# An antibody Fv against coenzyme PQQ synthesis D

The target is coenzyme PQQ synthesis D from Eubacteriales, or possibly one domain of it.

Target sequence: MKSVPTKNRDIIWQFLKGEAVLLNPIDGSYFGLNSVGSSFWEKVDGKKTIEEILDLLLQEYMVERDVLVRDIEEFVHSMEDKGLISLK

The site spans a face of strands carrying target I12, L16, V21 and Y30, the adjoining loops, and a helical patch around target V36, I72 and F75.

Starting Fv: VH: QVQLVQSGAEVKKPGASVKVSCKASGYTFTFYLDHWVRQAPGQGLEWMGTILYDGSYINYAQKFQGRVSMTRDTSTSTVYMELSSLRYEDTAVYYCARTGSPFESGFSYKYPNTVQYWGQGTLVTVSS VL: QSVLTQPASVSGSPGQSITISCTGTSSDVANYDYISWYQQHPGKAPKLMIYEVSKRPSGVSSRFSGSKSGNTASLTISGLQAEDEADYYCFSRGRYLRLVFGGGTKLTVL

Predicted starting complex, target first:
């Protein structure tokens, strides 16, 4: 995927024990991310494409590319839906 | 299995302050929101404020701004609410409450969109 | 600030079904699944009966059900029993982590 994700500025977030915790105070929603989700979040910089982030994650995790592609696409859609990221 | 246990009832004079404690046990997750809600005799539930698990974000209801302070001690799993300049109308039961426990789904931890755990309540009576 | 409107009281006979309404804004009701219902007996803390519109916590009787349509959420209690006599509050998650409560409905079982 060629889109470039950017973290939405309204999201309050921090890492706790290596895992990201995200809070959207505007709508009251909040989220925790596991190890893979947190590594993705760290790589979202408004410059890397989703494909570039995927390639970095494949270097970190022992997982088949096709499985990770599907899971990342679902995750990105969910994050955009929840207002955590925007795509350009 | 999750319990929120509050400090005991208090009687205070107008103009004094009260500090209510709320100790959690059985909640093992690192992210949570704690809330304080009060209920005057014969009245409904009134939100007072919300504090993030690490104290880095706090939002007080406008009505209590300047009189309420929420703090926490993470080492003892205890949250505190202090209300100053007490008035007769501050006579109420004060509840602490906490977010529900999450479960993991995909790459994230999913939290129920509700406030699940409540303390037993602390009666504060403001009387001359 | 958002307001959730409930009837002040409802009543029913043992074995009947009753419904308690909760009307608010689209941001409190229609647009999100943040609606919960609490039961409160005198002198007790609120007890979560329904969350996310229609989900029951473990240990809550299937006689309690929830739904919504537009800006109105509903709690339905079937097979009324004397122990159901209590106050019932609807709730929504508001902006900036506010808790938004309805005014409460007193249920009397006659």

Numbering is sequential along each chain. At the start, heavy CDR-H1 and CDR-H2 lie on the strands, CDR-H3 follows target G32 and N34 toward the helices, and light CDR-L3 meets the loop around target P25. All structures and binding effects here, however plausible, are computed rather than measured.

## Trial 1: heavy F31L, heavy Y109F, light Y96V

If we introduce heavy F31L, heavy Y109F and light Y96V, the prediction is looser binding than for the starting template. The variant cannot be placed reliably. In the template, heavy Y109 hydrogen-bonds to target E19, which phenylalanine's side chain cannot do. Heavy F31 and light Y96 also lose rings that touch the target, so the cause stays open.

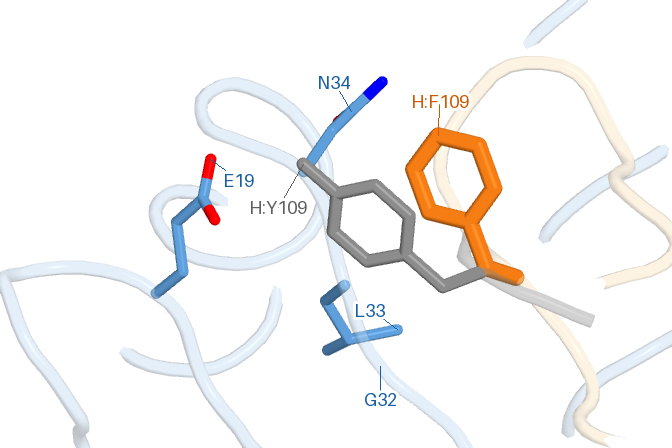
Heavy Y109F near target E19, G32 and N34, with the old side chain gray, the new one orange and target residues blue. Only one of the repeated predictions is pictured each time, with dashes for its possible hydrogen bonds; the discussion ignores those that don't recur across predictions.

## Trial 2: heavy T30I, heavy F31L

For the heavy T30I and F31L variant, we'd expect weaker binding than the template's. Heavy T30 rests on target L16, and heavy F31 on target V21 and Y30. Both replacements are hydrophobic like that surface, and without a dependable pose the contacts do not explain the loss.

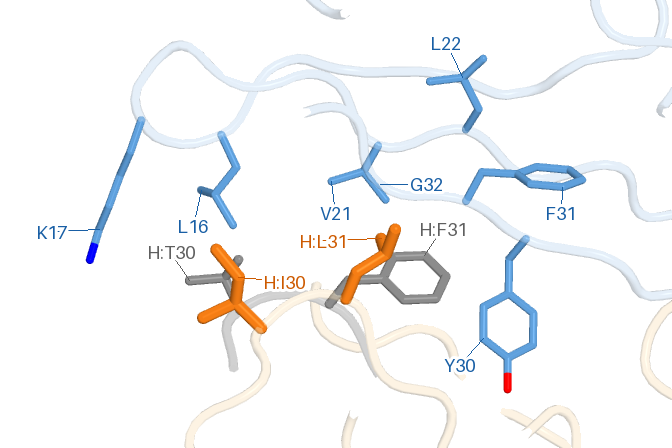
Heavy F31L and T30I beside target L16, K17, V21 and Y30.

## Trial 3: heavy F31L, heavy N113M, light A30V

For heavy F31L, heavy N113M and light A30V, the computed call is improved binding. Heavy L31 lies against target L16 and V21, while heavy L52 picks up target V21 and Y30. Heavy M113 reaches target G28 and S29, where asparagine had no lasting contact, plausibly because methionine is longer and easier to bury. Light position 30 stays off the target, and heavy D54 loses its hydrogen bond to target Q14. This variant becomes the template.

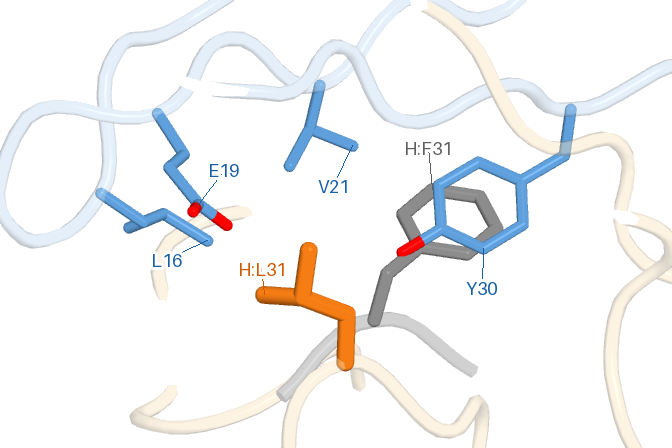
Heavy F31L among target L16, E19, V21 and Y30.

## Trial 4: heavy L31F, heavy M113N

A quick pass on heavy L31F and M113N: the pair is predicted to hurt binding. Heavy F31 returns to target V21 and Y30, heavy L52 leaves them, and heavy N113 lets go of target G28 and S29. Light V30 is still present, so the previous gain appears to need one or both heavy mutations. The template keeps them.

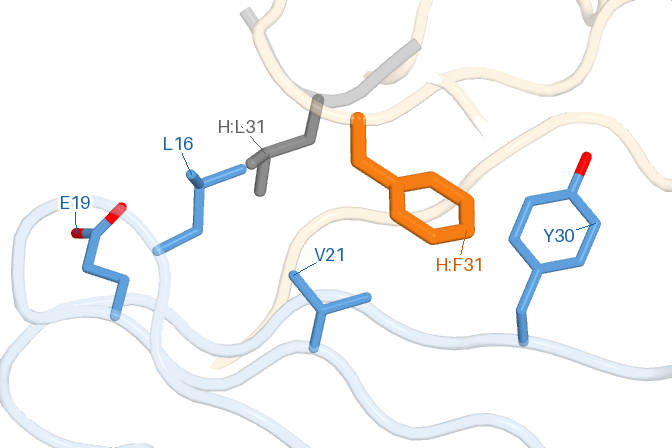
Heavy L31F among target L16, E19, V21 and Y30.

## Trial 5: heavy Y53F, heavy F107E

Heavy Y53F with F107E has a predicted outcome of greatly reduced affinity. No trustworthy pose emerges. In the template, heavy F107 nestles against target V36, G37, D71, I72 and F75, so glutamate would bring charge into a largely nonpolar patch, next to an aspartate. Heavy Y53F may also cost a hydrogen bond to target K17.

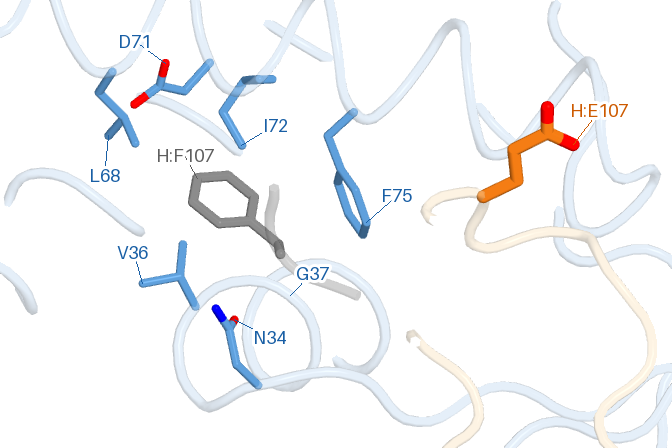
Heavy F107E near target V36, D71, I72 and F75.

## Trial 6: heavy L31F, heavy Y109G

Heavy L31F with Y109G is annotated as strongly affinity-reducing in the prediction. The binding geometry is uncertain. Heavy Y109 pairs its backbone with target G32 and leans on target N34; glycine removes the ring and probably makes that stretch floppier. Heavy L31F, also part of trial 4, may add to the loss.

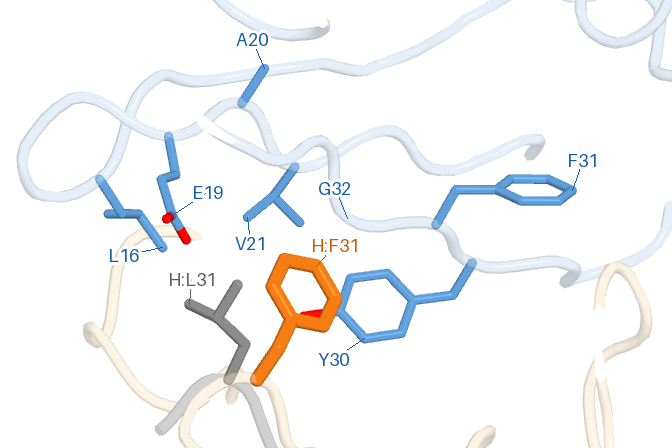
Heavy L31F beside target L16, V21 and Y30.

## Trial 7: heavy F107M, heavy Y109L, heavy Y111R

If we introduce heavy F107M, Y109L and Y111R, modelled binding is far looser. In the template, these residues form backbone hydrogen bonds with target N34, G32 and Y30, respectively. The replacements could in principle keep those bonds, yet no reliable pose results, suggesting that the aromatic side chains help seat the loop.

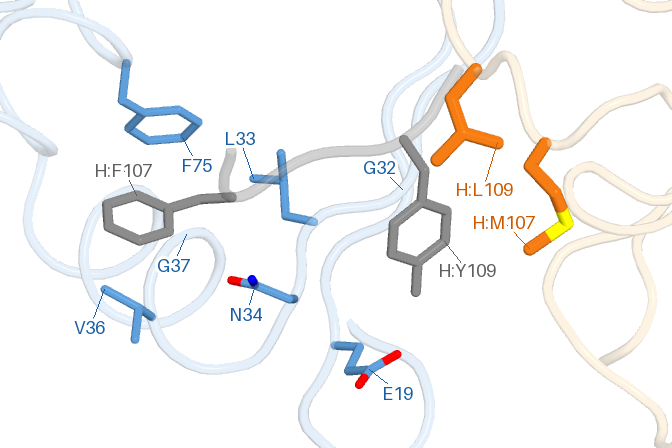
Heavy F107M and Y109L near target G32, N34, V36 and F75.

## Trial 8: heavy T30I, heavy Q116D

For the heavy T30I and Q116D variant, we'd expect stronger binding than the template's. Heavy T30 has no stable contact in the template, whereas the larger, nonpolar isoleucine meets target L16 and K17. Heavy Y53 now lies against target I12 and Q14 and hydrogen-bonds to the I12 backbone, while heavy L31 and L52 leave target V21.

Heavy D116 makes no lasting contact, but an indirect effect is possible. Heavy T30I also featured in the loss in trial 2, so any benefit may depend on its surroundings. Both mutations enter the template.

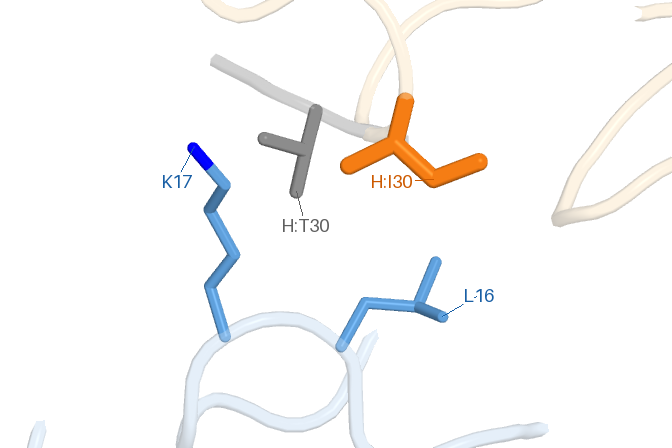
Heavy T30I beside target L16 and K17.

## Trial 9: heavy T28W, heavy Y53Q, heavy M113G

For heavy T28W, Y53Q and M113G, the computed call is greatly weakened binding. The variant has no well-defined placement. Glutamine probably cannot match the spread of heavy Y53 across target I12, Q14, L16, V21 and Y30, and glycine deletes the side chain that reaches target G28 and S29. Tryptophan adds bulk where heavy T28 only grazes target K17.

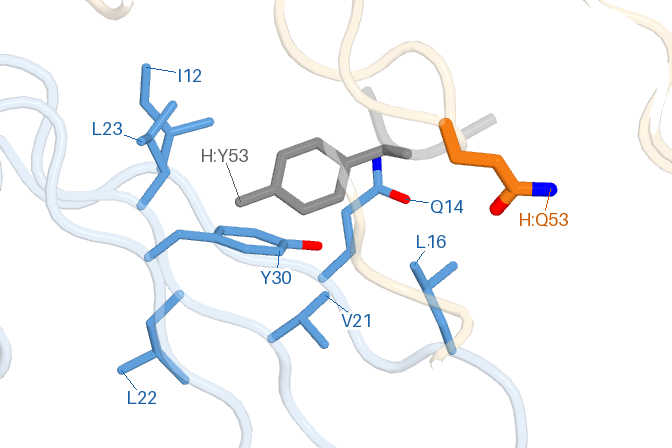
Heavy Y53Q among target I12, Q14, L16, V21 and Y30.

## Trial 10: heavy D54S, light R93N

A quick pass on heavy D54S and light R93N: they are predicted to hurt binding badly. In the template, heavy D54 merely brushes target Q14, as light R93 does target G28. Each mutation removes a charge, but such marginal contacts do not explain the drop, and the variant's pose is unresolved.

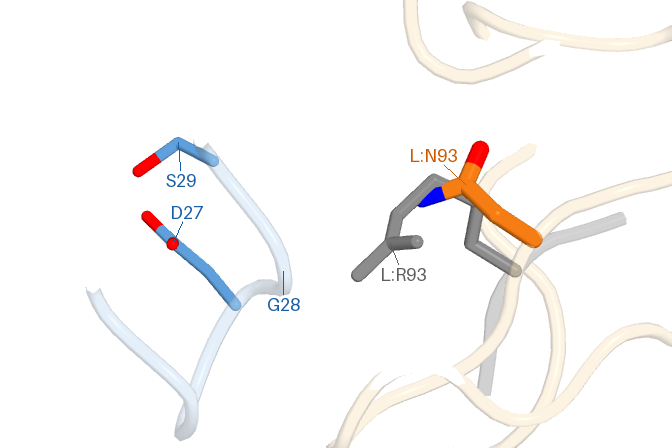
Light R93N near target D27, G28 and S29.

## Trial 11: heavy G106E, heavy F107P, heavy Y111D

The predicted outcome for heavy G106E, F107P and Y111D is a large loss of affinity. With no dependable pose, the reasons are inferred. Proline removes the ring from the helical patch and lacks the amide hydrogen that pairing with target N34 may need. Aspartate puts charge against target Y30 and F31, and glutamate may restrict a bend that glycine allows.

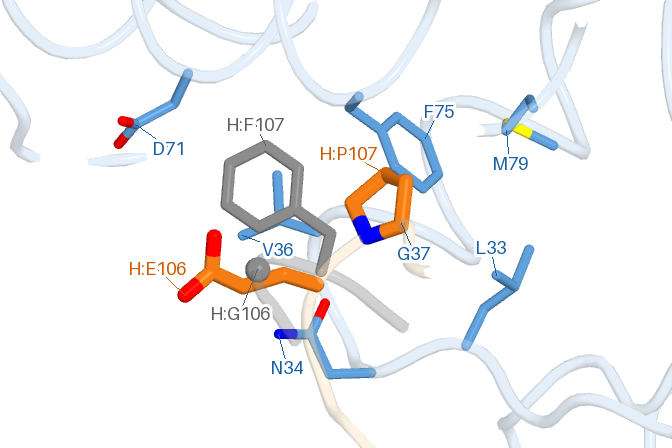
Heavy F107P and G106E near target N34, V36, D71 and F75.

## Trial 12: heavy Y111F, light R93Y

Heavy Y111F with light R93Y is modelled as affinity-enhancing. Heavy F111 keeps the backbone bond to target Y30 and the packing against target Y30 and F31, so the hydroxyl looks dispensable. Light Y93 has no persistent contact, where arginine skimmed target G28. The contacts do not account for the gain, and neither mutation is tested alone. Both join the template.

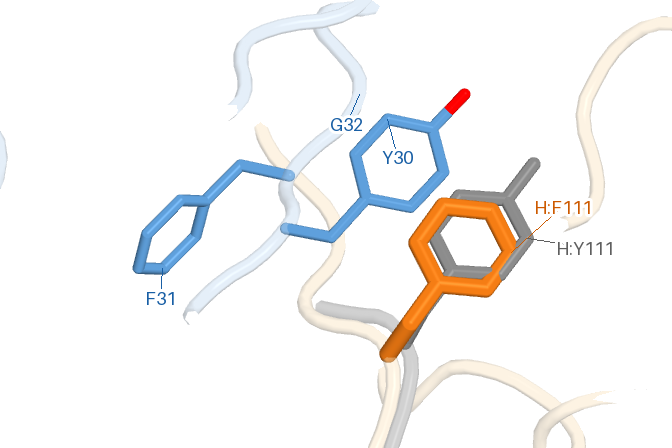
Heavy Y111F beside target Y30, F31 and G32.

## Trial 13: heavy F107S, heavy Y109W

If we introduce heavy F107S and Y109W, we expect much looser binding. The complex cannot be modelled with confidence. Serine is probably too small and polar for the helical patch, and tryptophan lacks the hydroxyl that heavy Y109 offers target E19.

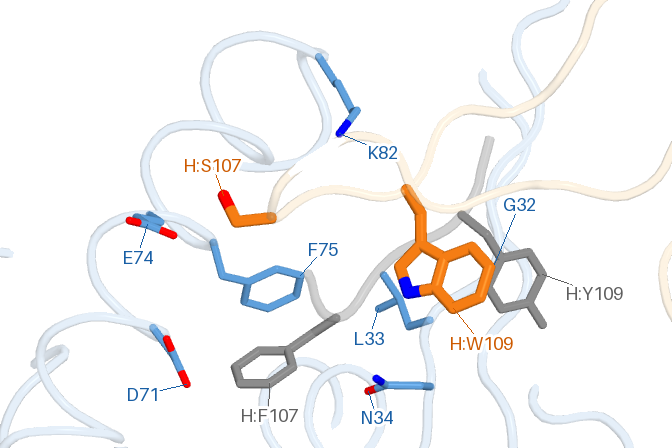
Heavy Y109W and F107S near target G32, L33, N34 and F75.

## Trial 14: heavy Y53G, heavy Y109L

For the heavy Y53G and Y109L variant, we'd expect binding far weaker than the template's. Both tyrosines combine packing with hydrogen bonding, heavy Y53 to the target I12 backbone and heavy Y109 to target E19. Losing that combination is a plausible cause, though no firm pose confirms it.

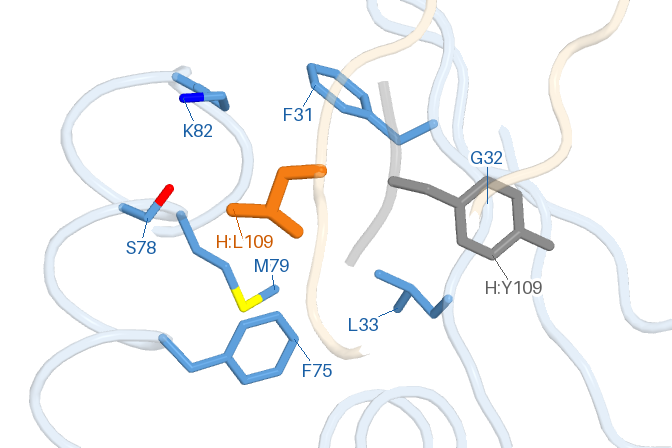
Heavy Y109L near target F31, G32, L33 and F75.

## Trial 15: heavy Y53E, heavy F107W

For heavy Y53E and F107W, the computed call is sharply weakened binding. Heavy W107 retains phenylalanine's contacts and adds target L68. Heavy E53, however, disengages from the strands, heavy L31 and L52 lose target Y30, and heavy S56 loses its hydrogen bond to target Q14. This points toward the charged replacement for heavy Y53, although a cost from tryptophan cannot be excluded.

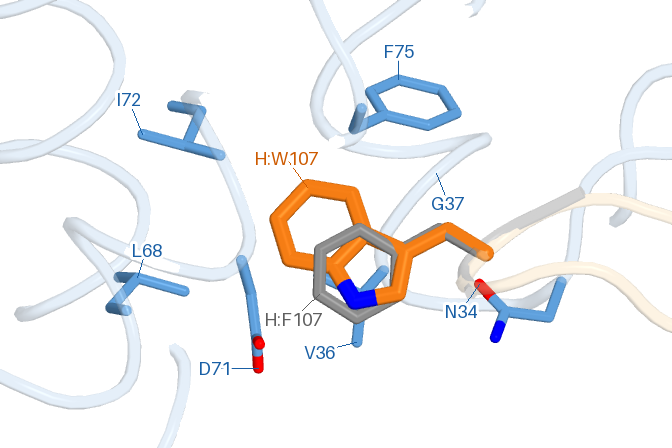
Heavy F107W among target V36, L68, I72 and F75.

## The resulting design

The best design is the template from trial 12, predicted to bind far better than the start. It carries heavy T30I, F31L, Y111F, N113M and Q116D, with light A30V and R93Y.

Final Fv: VH: QVQLVQSGAEVKKPGASVKVSCKASGYTFILYLDHWVRQAPGQGLEWMGTILYDGSYINYAQKFQGRVSMTRDTSTSTVYMELSSLRYEDTAVYYCARTGSPFESGFSYKFPMTVDYWGQGTLVTVSS VL: QSVLTQPASVSGSPGQSITISCTGTSSDVVNYDYISWYQQHPGKAPKLMIYEVSKRPSGVSSRFSGSKSGNTASLTISGLQAEDEADYYCFSYGRYLRLVFGGGTKLTVL

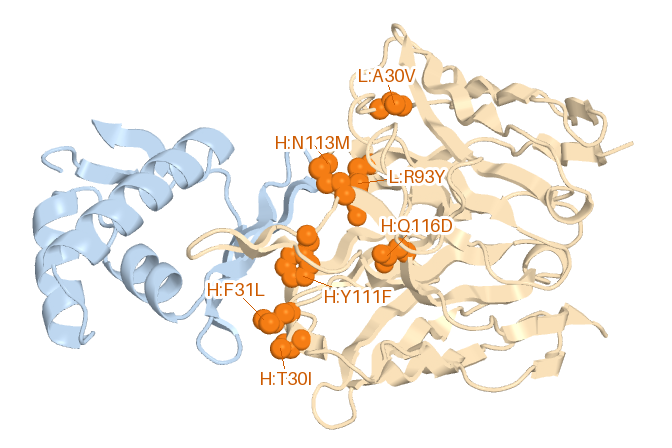
The whole final complex, with the target pale blue, the binder pale orange and side chains that differ from the start as orange spheres.

## What this target wants from a binder

The predictions favor an aromatic CDR-H3 whose backbone pairs with target Y30, G32 and N34. Heavy F107 covers the helical patch, heavy Y109 hydrogen-bonds to target E19, and phenylalanine or tyrosine at heavy 111 lies against target Y30 and F31.

On the strands, they favor tyrosine at heavy 53, with hydrophobic residues at heavy 30, 31 and 113 around the site. Light Y96 and L97 cover the region of target L23, P25 and G28.

They disfavor charged, small or nonaromatic replacements at heavy 53, 107, 109 and 111. Because every trial combines mutations, these preferences for individual positions remain inferences.